User: The target is an ANR family transcriptional regulator from Pasteurellaceae.

Target sequence: MKTLLRVYLEQADNAAQHEREEKFSIAATKWRSAFHIAPNEKERDWTFACAEYCFKRAIENGQIAIKKTRQLDFQQFMESENA

Starting antibody Fv, numbered sequentially along each chain: VH: QVQLQESGPGLVKPSETLSLTCTVSGGSLNIRFDAWGWIRQPPGKGLEWIGSIDHSGSTYYNPSLKSRVTISVDTSKNQFSLKMNSMTAADTAVYYCARIDHRRLSRSLRLYNYRFDYWGQGTLVTVSS VL: QSALTQPPSVSGAPGQRVAISCTGSSANIGDLNFVHWYQQLPRTAPKLLIYGNDKRASGVPDRFSGSQSGTSASLVITGLQPEDEADYFCQSYDDSLDAAVFGTGTKVTVL

Expert: All structures and binding effects discussed here come from computation rather than measurement.

User: Is the antibody predicted to bind better with light-chain F34H?

Expert: No, worse. In CDR-L1, F34 rests against R6, L9 and E10 on a target helix. The mutant cannot be placed reliably, so its contacts are unknown, but a smaller, more polar ring may cover that patch less well.

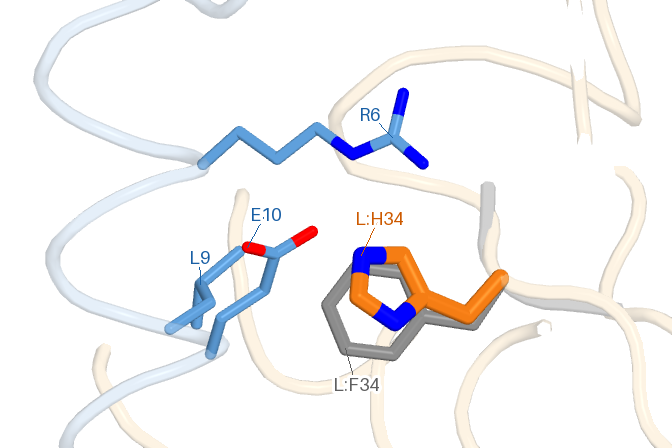
Light-chain F34H, laid onto the earlier design's pose, near target R6, L9 and E10, with the old side chain gray, the new one orange and target residues blue. Only one of the repeated predictions is pictured each time, with dashes for its possible hydrogen bonds; the text follows the consensus of the predictions, so the two can differ.

User: Is heavy-chain D101F bad news for predicted binding?

Expert: No, it's good news, and this mutant becomes the incumbent. In CDR-H3, D101 only grazes target Q17 and R20, whereas F101 lies against D13, A16 and R20. The ring probably fills space over the small alanine and removes a negative charge near target D13. Heavy-chain I100 gains a backbone hydrogen bond to target R20 and heavy-chain R115 bonds to Q17, although heavy-chain L109 loses touch with E43.

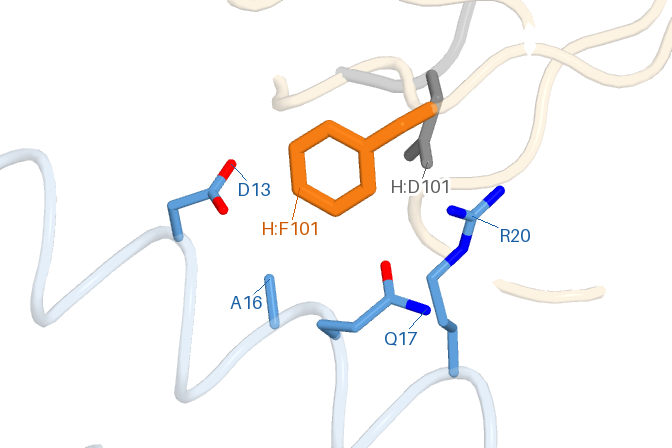
Heavy-chain D101F with target D13, A16, Q17 and R20.

User: Where does heavy-chain L109W stand relative to the incumbent in predicted binding?

Expert: Level with it, so L109 stays. This CDR-H3 position now has no lasting contact with the target as either leucine or tryptophan, so the extra bulk seems to have nothing to grip.

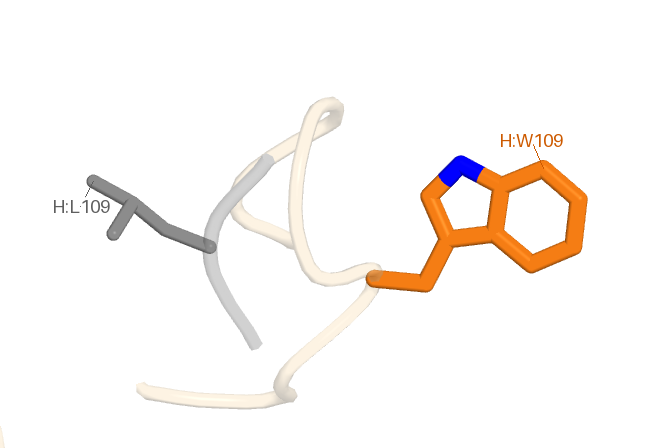
Heavy-chain L109W, with the old binder laid onto the new pose and no target residue close enough to draw.

User: Summarise the predicted binding consequence of heavy-chain I31E+R99E+S108Q+D117Y.

Expert: Greatly reduced binding, with no dependable placement. In the incumbent, CDR-H1 I31 leans on target R20. In CDR-H3, D117 forms a salt bridge with that arginine, R99 sits near it despite their like charges, and S108 has no stable contact. Losing the packing and the bridge may outweigh any attraction from the new glutamates, but no single change can be blamed.

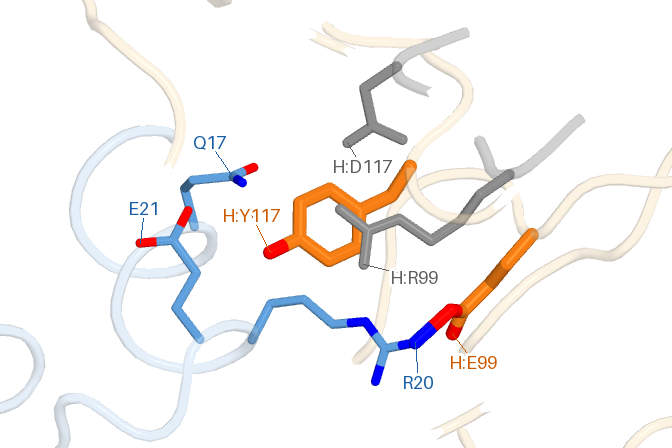
Heavy-chain D117Y and R99E with target Q17, R20 and E21.

User: What verdict do the predictions give light-chain D31H?

Expert: Unfavourable; modelled binding goes down. The backbone of D31, in CDR-L1, hydrogen-bonds to target R6, which H31 only brushes. The bonds from light-chain G30 to target R6 and from heavy-chain R115 to target Q17 also disappear, while light-chain K55 gains contact with target E10. An acidic side chain may help hold this loop beside the positive arginine.

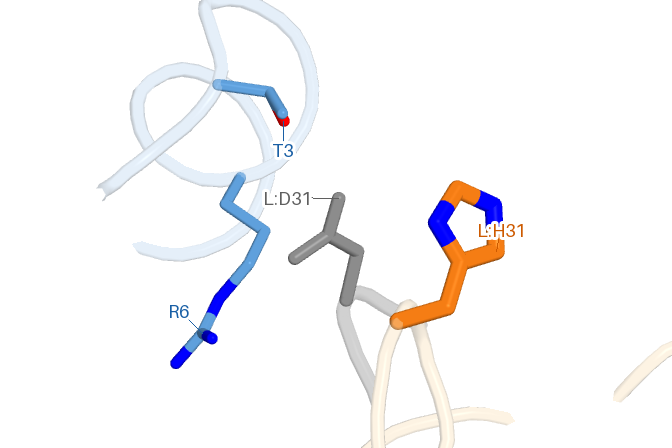
Light-chain D31H with target T3 and R6.

User: Is binding predicted to be tighter or looser after heavy-chain D34W+F101W?

Expert: Much looser. In the incumbent, CDR-H1 D34 forms a salt bridge with target R20, and F101 covers target D13, A16 and R20. The mutant's position is uncertain. Tryptophan cannot replace the charge pair, and the larger rings may crowd each other around the arginine, though their separate effects are unknown.

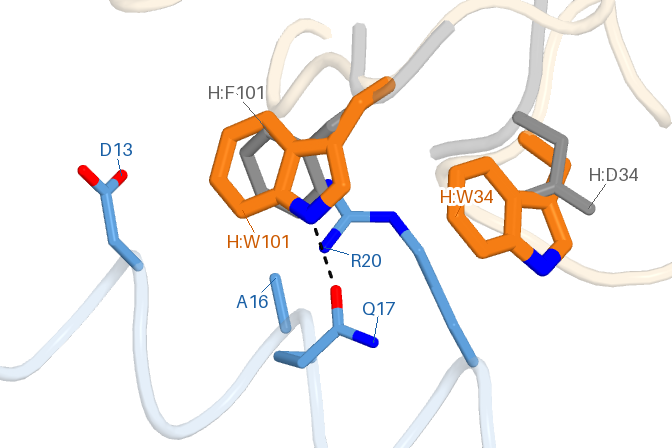
Heavy-chain F101W and D34W with target D13, A16, Q17 and R20.

User: Does modelled binding improve with heavy-chain D34G + light-chain D31P?

Expert: No, it gets worse, and no trustworthy arrangement emerges. Glycine gives up the salt bridge from heavy-chain D34 to target R20. Proline removes an acid and restricts the light-chain backbone where it bonds to target R6. Either could account for the decline.

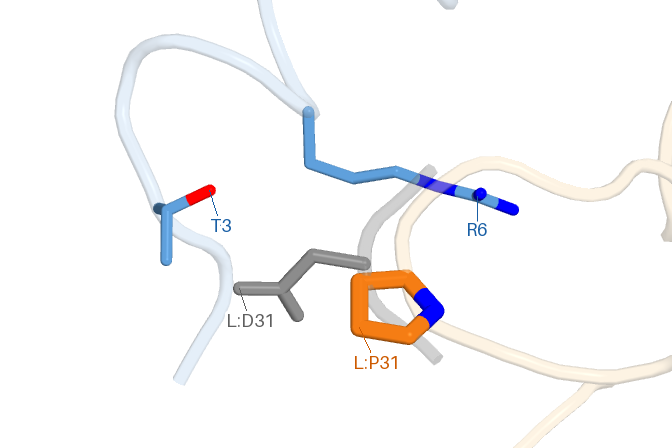
Light-chain D31P with target T3 and R6.

User: Is heavy-chain I31L+F33G+R115S + light-chain L32D bad news for predicted binding?

Expert: Yes, very bad news, and the mutant has no clear binding position. In the incumbent's heavy chain, I31 touches target R20, R115 hydrogen-bonds to Q17, and CDR-H1 F33 nestles among A16, E19, W31 and W46. Light-chain L32 meets target L5. Deleting the ring and putting a charge against a leucine both plausibly cost hydrophobic contact, but the changes cannot be separated.

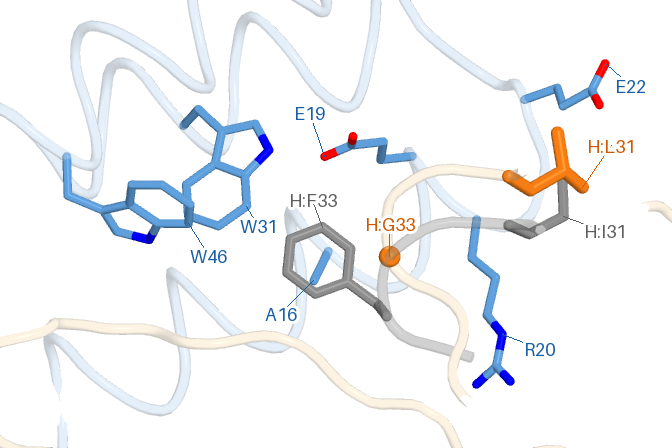
Heavy-chain F33G and I31L with target A16, E19, R20, E22, W31 and W46.

User: Where do the predictions put light-chain F34Y relative to the incumbent?

Expert: Level with it, so F34 stays. Tyrosine keeps the contacts with target R6 and E10 but not L9, and heavy-chain R115 loses its bond to target Q17. Unlike histidine, tyrosine retains the benzene ring, which may be why it is tolerated.

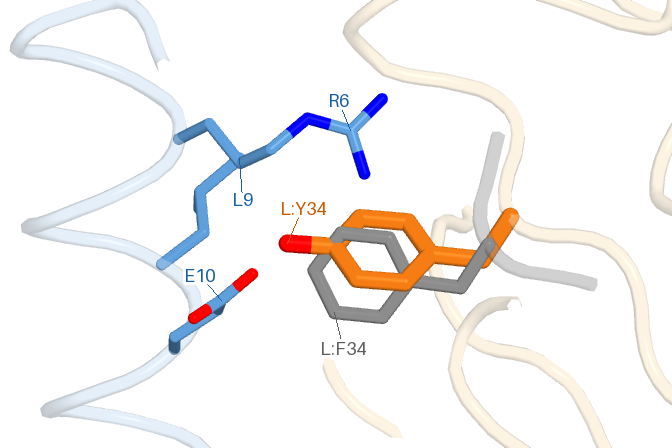
Light-chain F34Y with target R6, L9 and E10.

User: Summarise the expected effect on binding of heavy-chain R99D+S106H + light-chain D31E+F34Y.

Expert: Enhanced binding, and all four changes enter the incumbent. Heavy-chain D99 turns a like-charge encounter with target R20 into a salt bridge. In CDR-H3, S106 hydrogen-bonds to target E43; H106 does so through its backbone and adds ring contact with target W46.

Light-chain E31 keeps the charge and reaches further. Where D31 offers a backbone bond to target R6, it hydrogen-bonds to T3 in a target loop and lies along T3, L5 and R6. Light-chain Y34 touches only target R6 and is neutral when tried alone. The gain probably comes from the other changes, though none is isolated.

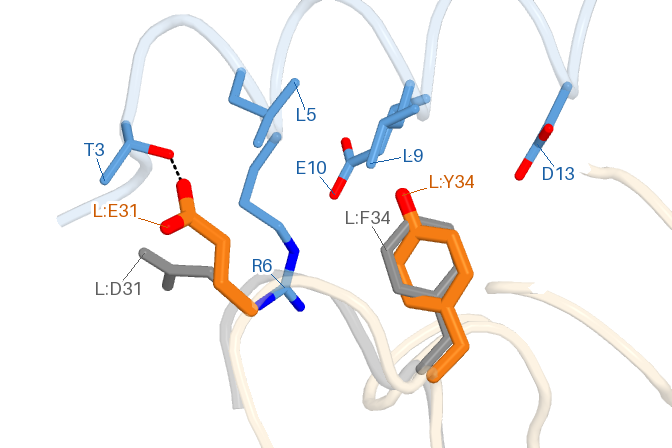
Light-chain D31E and F34Y with target T3, L5, R6, L9, E10 and D13.

User: What is the predicted verdict on heavy-chain I31L+R107H?

Expert: Strongly unfavourable; computed binding goes far down. L31 keeps isoleucine's contact with target R20 and adds E22. In CDR-H3, H107 still touches target K42 and bonds to E43, though no longer through the backbone as R107 does. Elsewhere in the heavy chain, H106 loses its backbone bond to target E43, R32 leaves target W46, and F101 leaves target D13. The loops may sit less snugly, but these shifts do not fully explain so large a drop.

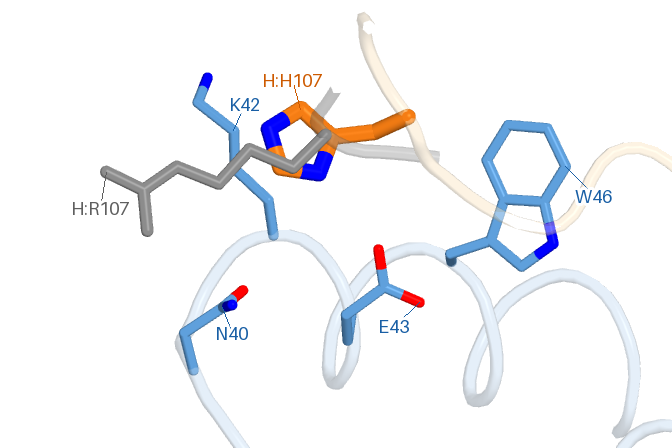
Heavy-chain R107H with target N40, K42, E43 and W46.

User: Tighter or looser in the model after heavy-chain F33H+Y112R?

Expert: Much looser. H33 preserves the contacts with target A16, E19 and W31 and adds a hydrogen bond to E19. In CDR-H3, Y112 lies against target L9 and D13 and hydrogen-bonds to D13, whereas R112 holds on to nothing, despite a charge that could suit the aspartate. Light-chain framework Q68 also loses its bond to target R6. The missing tyrosine is the more visible suspect, but a more polar ring at heavy-chain 33 could contribute.

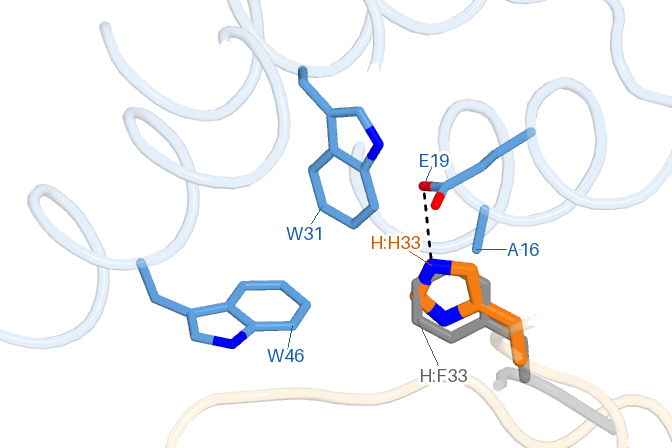
Heavy-chain F33H with target A16, E19, W31 and W46.

User: Is the antibody expected to bind better with heavy-chain D99R+L111I?

Expert: Yes, better, and this mutant is the new incumbent. The contacts do not explain it. Restoring R99 trades a salt bridge with target R20 for neighbouring positive charges, and CDR-H3 position 111 has no persistent target contact before or after. An effect on loop shape is possible. Improvements accompany both directions of the swap at heavy-chain 99, so that salt bridge appears dispensable.

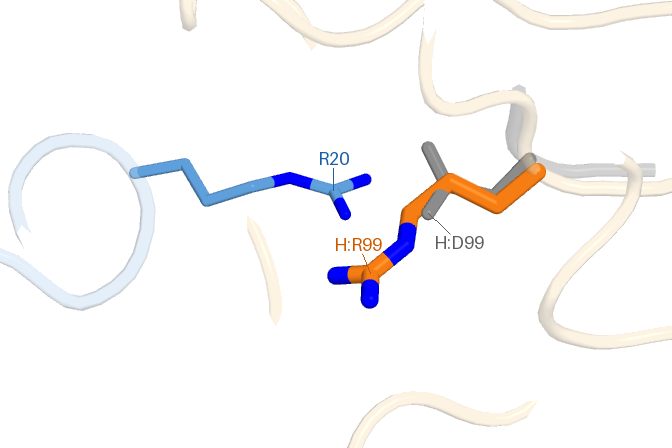
Heavy-chain D99R with target R20.

User: Is light-chain Y34F bad news for modelled binding?

Expert: No, neither good nor bad, so Y34 stays. Both rings touch target R6 and L9, and phenylalanine adds E10. Light-chain D54 gains a salt bridge with target K2, and heavy-chain L105 meets target E43, without a net benefit. Again the hydroxyl seems to matter little.

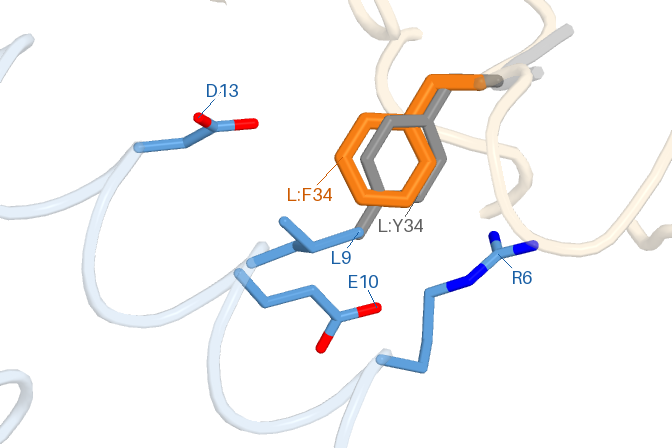
Light-chain Y34F with target R6, L9, E10 and D13.

User: How does light-chain G30E+Y34W compare with the incumbent in predicted binding?

Expert: It is level, and neither change is kept. W34 extends tyrosine's coverage of target R6 and L9 to E10 and D13. However, E30 lacks glycine's backbone bond to target R6, and light-chain E31 and Q68 lose their bonds to it too, while light-chain G52 gains one. Broader ring contact may be offsetting a weaker hold on the arginine.

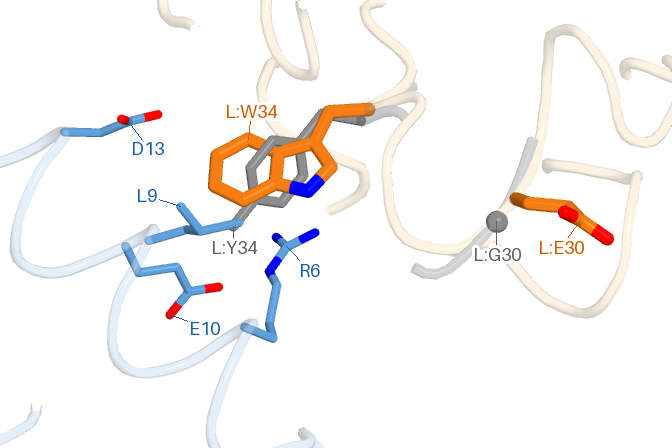
Light-chain Y34W and G30E with target R6, L9, E10 and D13.

User: Summarise the computed binding consequence of heavy-chain F33W+L105R+H106V+R107L.

Expert: Essentially unaltered binding, so the incumbent stands. W33 keeps target A16, E19 and W31, reaches W46 and hydrogen-bonds to E19. In CDR-H3, R105 forms a salt bridge with target E43, which leucine only skims, and V106 retains the backbone bond to E43 and the contact with W46. L107 still touches target K42 but loses N40 and the backbone bond to E43, and light-chain L32 parts from target L5. Gains and losses may cancel.

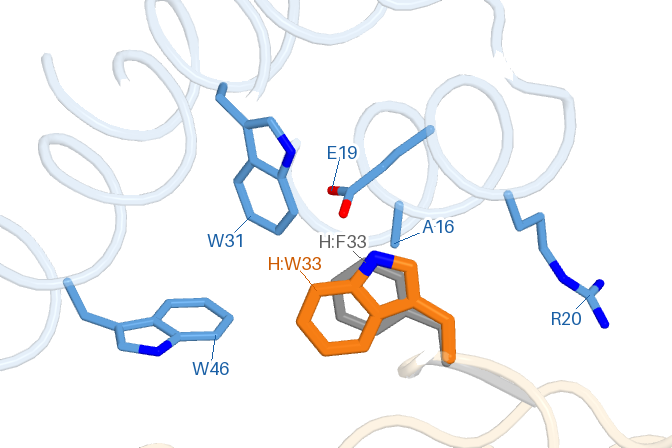
Heavy-chain F33W with target A16, E19, R20, W31 and W46.

User: Which design is best overall?

Expert: The one carrying heavy-chain D101F+S106H+L111I and light-chain D31E+F34Y. It is predicted to bind far better than the start, with a confidently modelled interface.

Its sequence: VH: QVQLQESGPGLVKPSETLSLTCTVSGGSLNIRFDAWGWIRQPPGKGLEWIGSIDHSGSTYYNPSLKSRVTISVDTSKNQFSLKMNSMTAADTAVYYCARIFHRRLHRSLRIYNYRFDYWGQGTLVTVSS VL: QSALTQPPSVSGAPGQRVAISCTGSSANIGELNYVHWYQQLPRTAPKLLIYGNDKRASGVPDRFSGSQSGTSASLVITGLQPEDEADYFCQSYDDSLDAAVFGTGTKVTVL

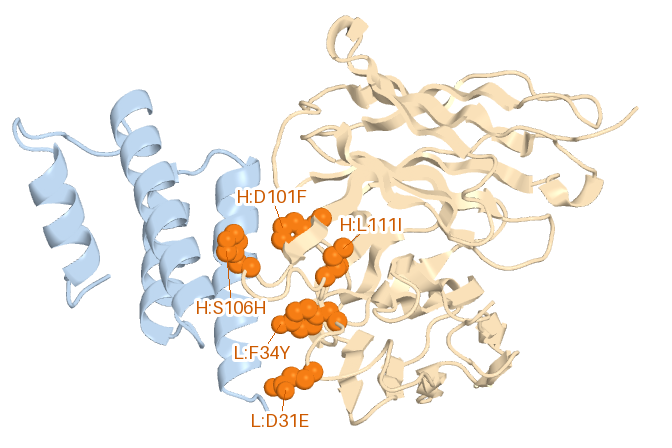
The whole final complex, with the target pale blue, the binder pale orange and side chains that differ from the start as orange spheres.

User: What does this target want from a binder?

Expert: The predictions favour ring packing along the target's helical surface from R6 to R20, with polar partners for its charged residues. The clearest case is phenylalanine at heavy-chain 101, over target D13, A16 and R20, the only change that helps on its own.

On less direct evidence, they favour keeping heavy-chain I31 and the acids D34 and D117 around target R20, a large aromatic at heavy-chain 33 by target W31, and heavy-chain Y112 against target L9 and D13. Heavy-chain 106 and 107 supply backbone bonds to target E43, and either histidine or valine at 106 can cover target W46.

In the light chain, they favour an acid at 31 near target T3 and R6, leucine at 32 against target L5, and phenylalanine or tyrosine at 34.

They argue against histidine at light-chain 31 or 34, and against combinations that strip away the interface rings or the acids around target R20. Heavy-chain I31L+R107H is also best avoided. Bulk away from the target brings no predicted gain, and an extra salt bridge does not guarantee one.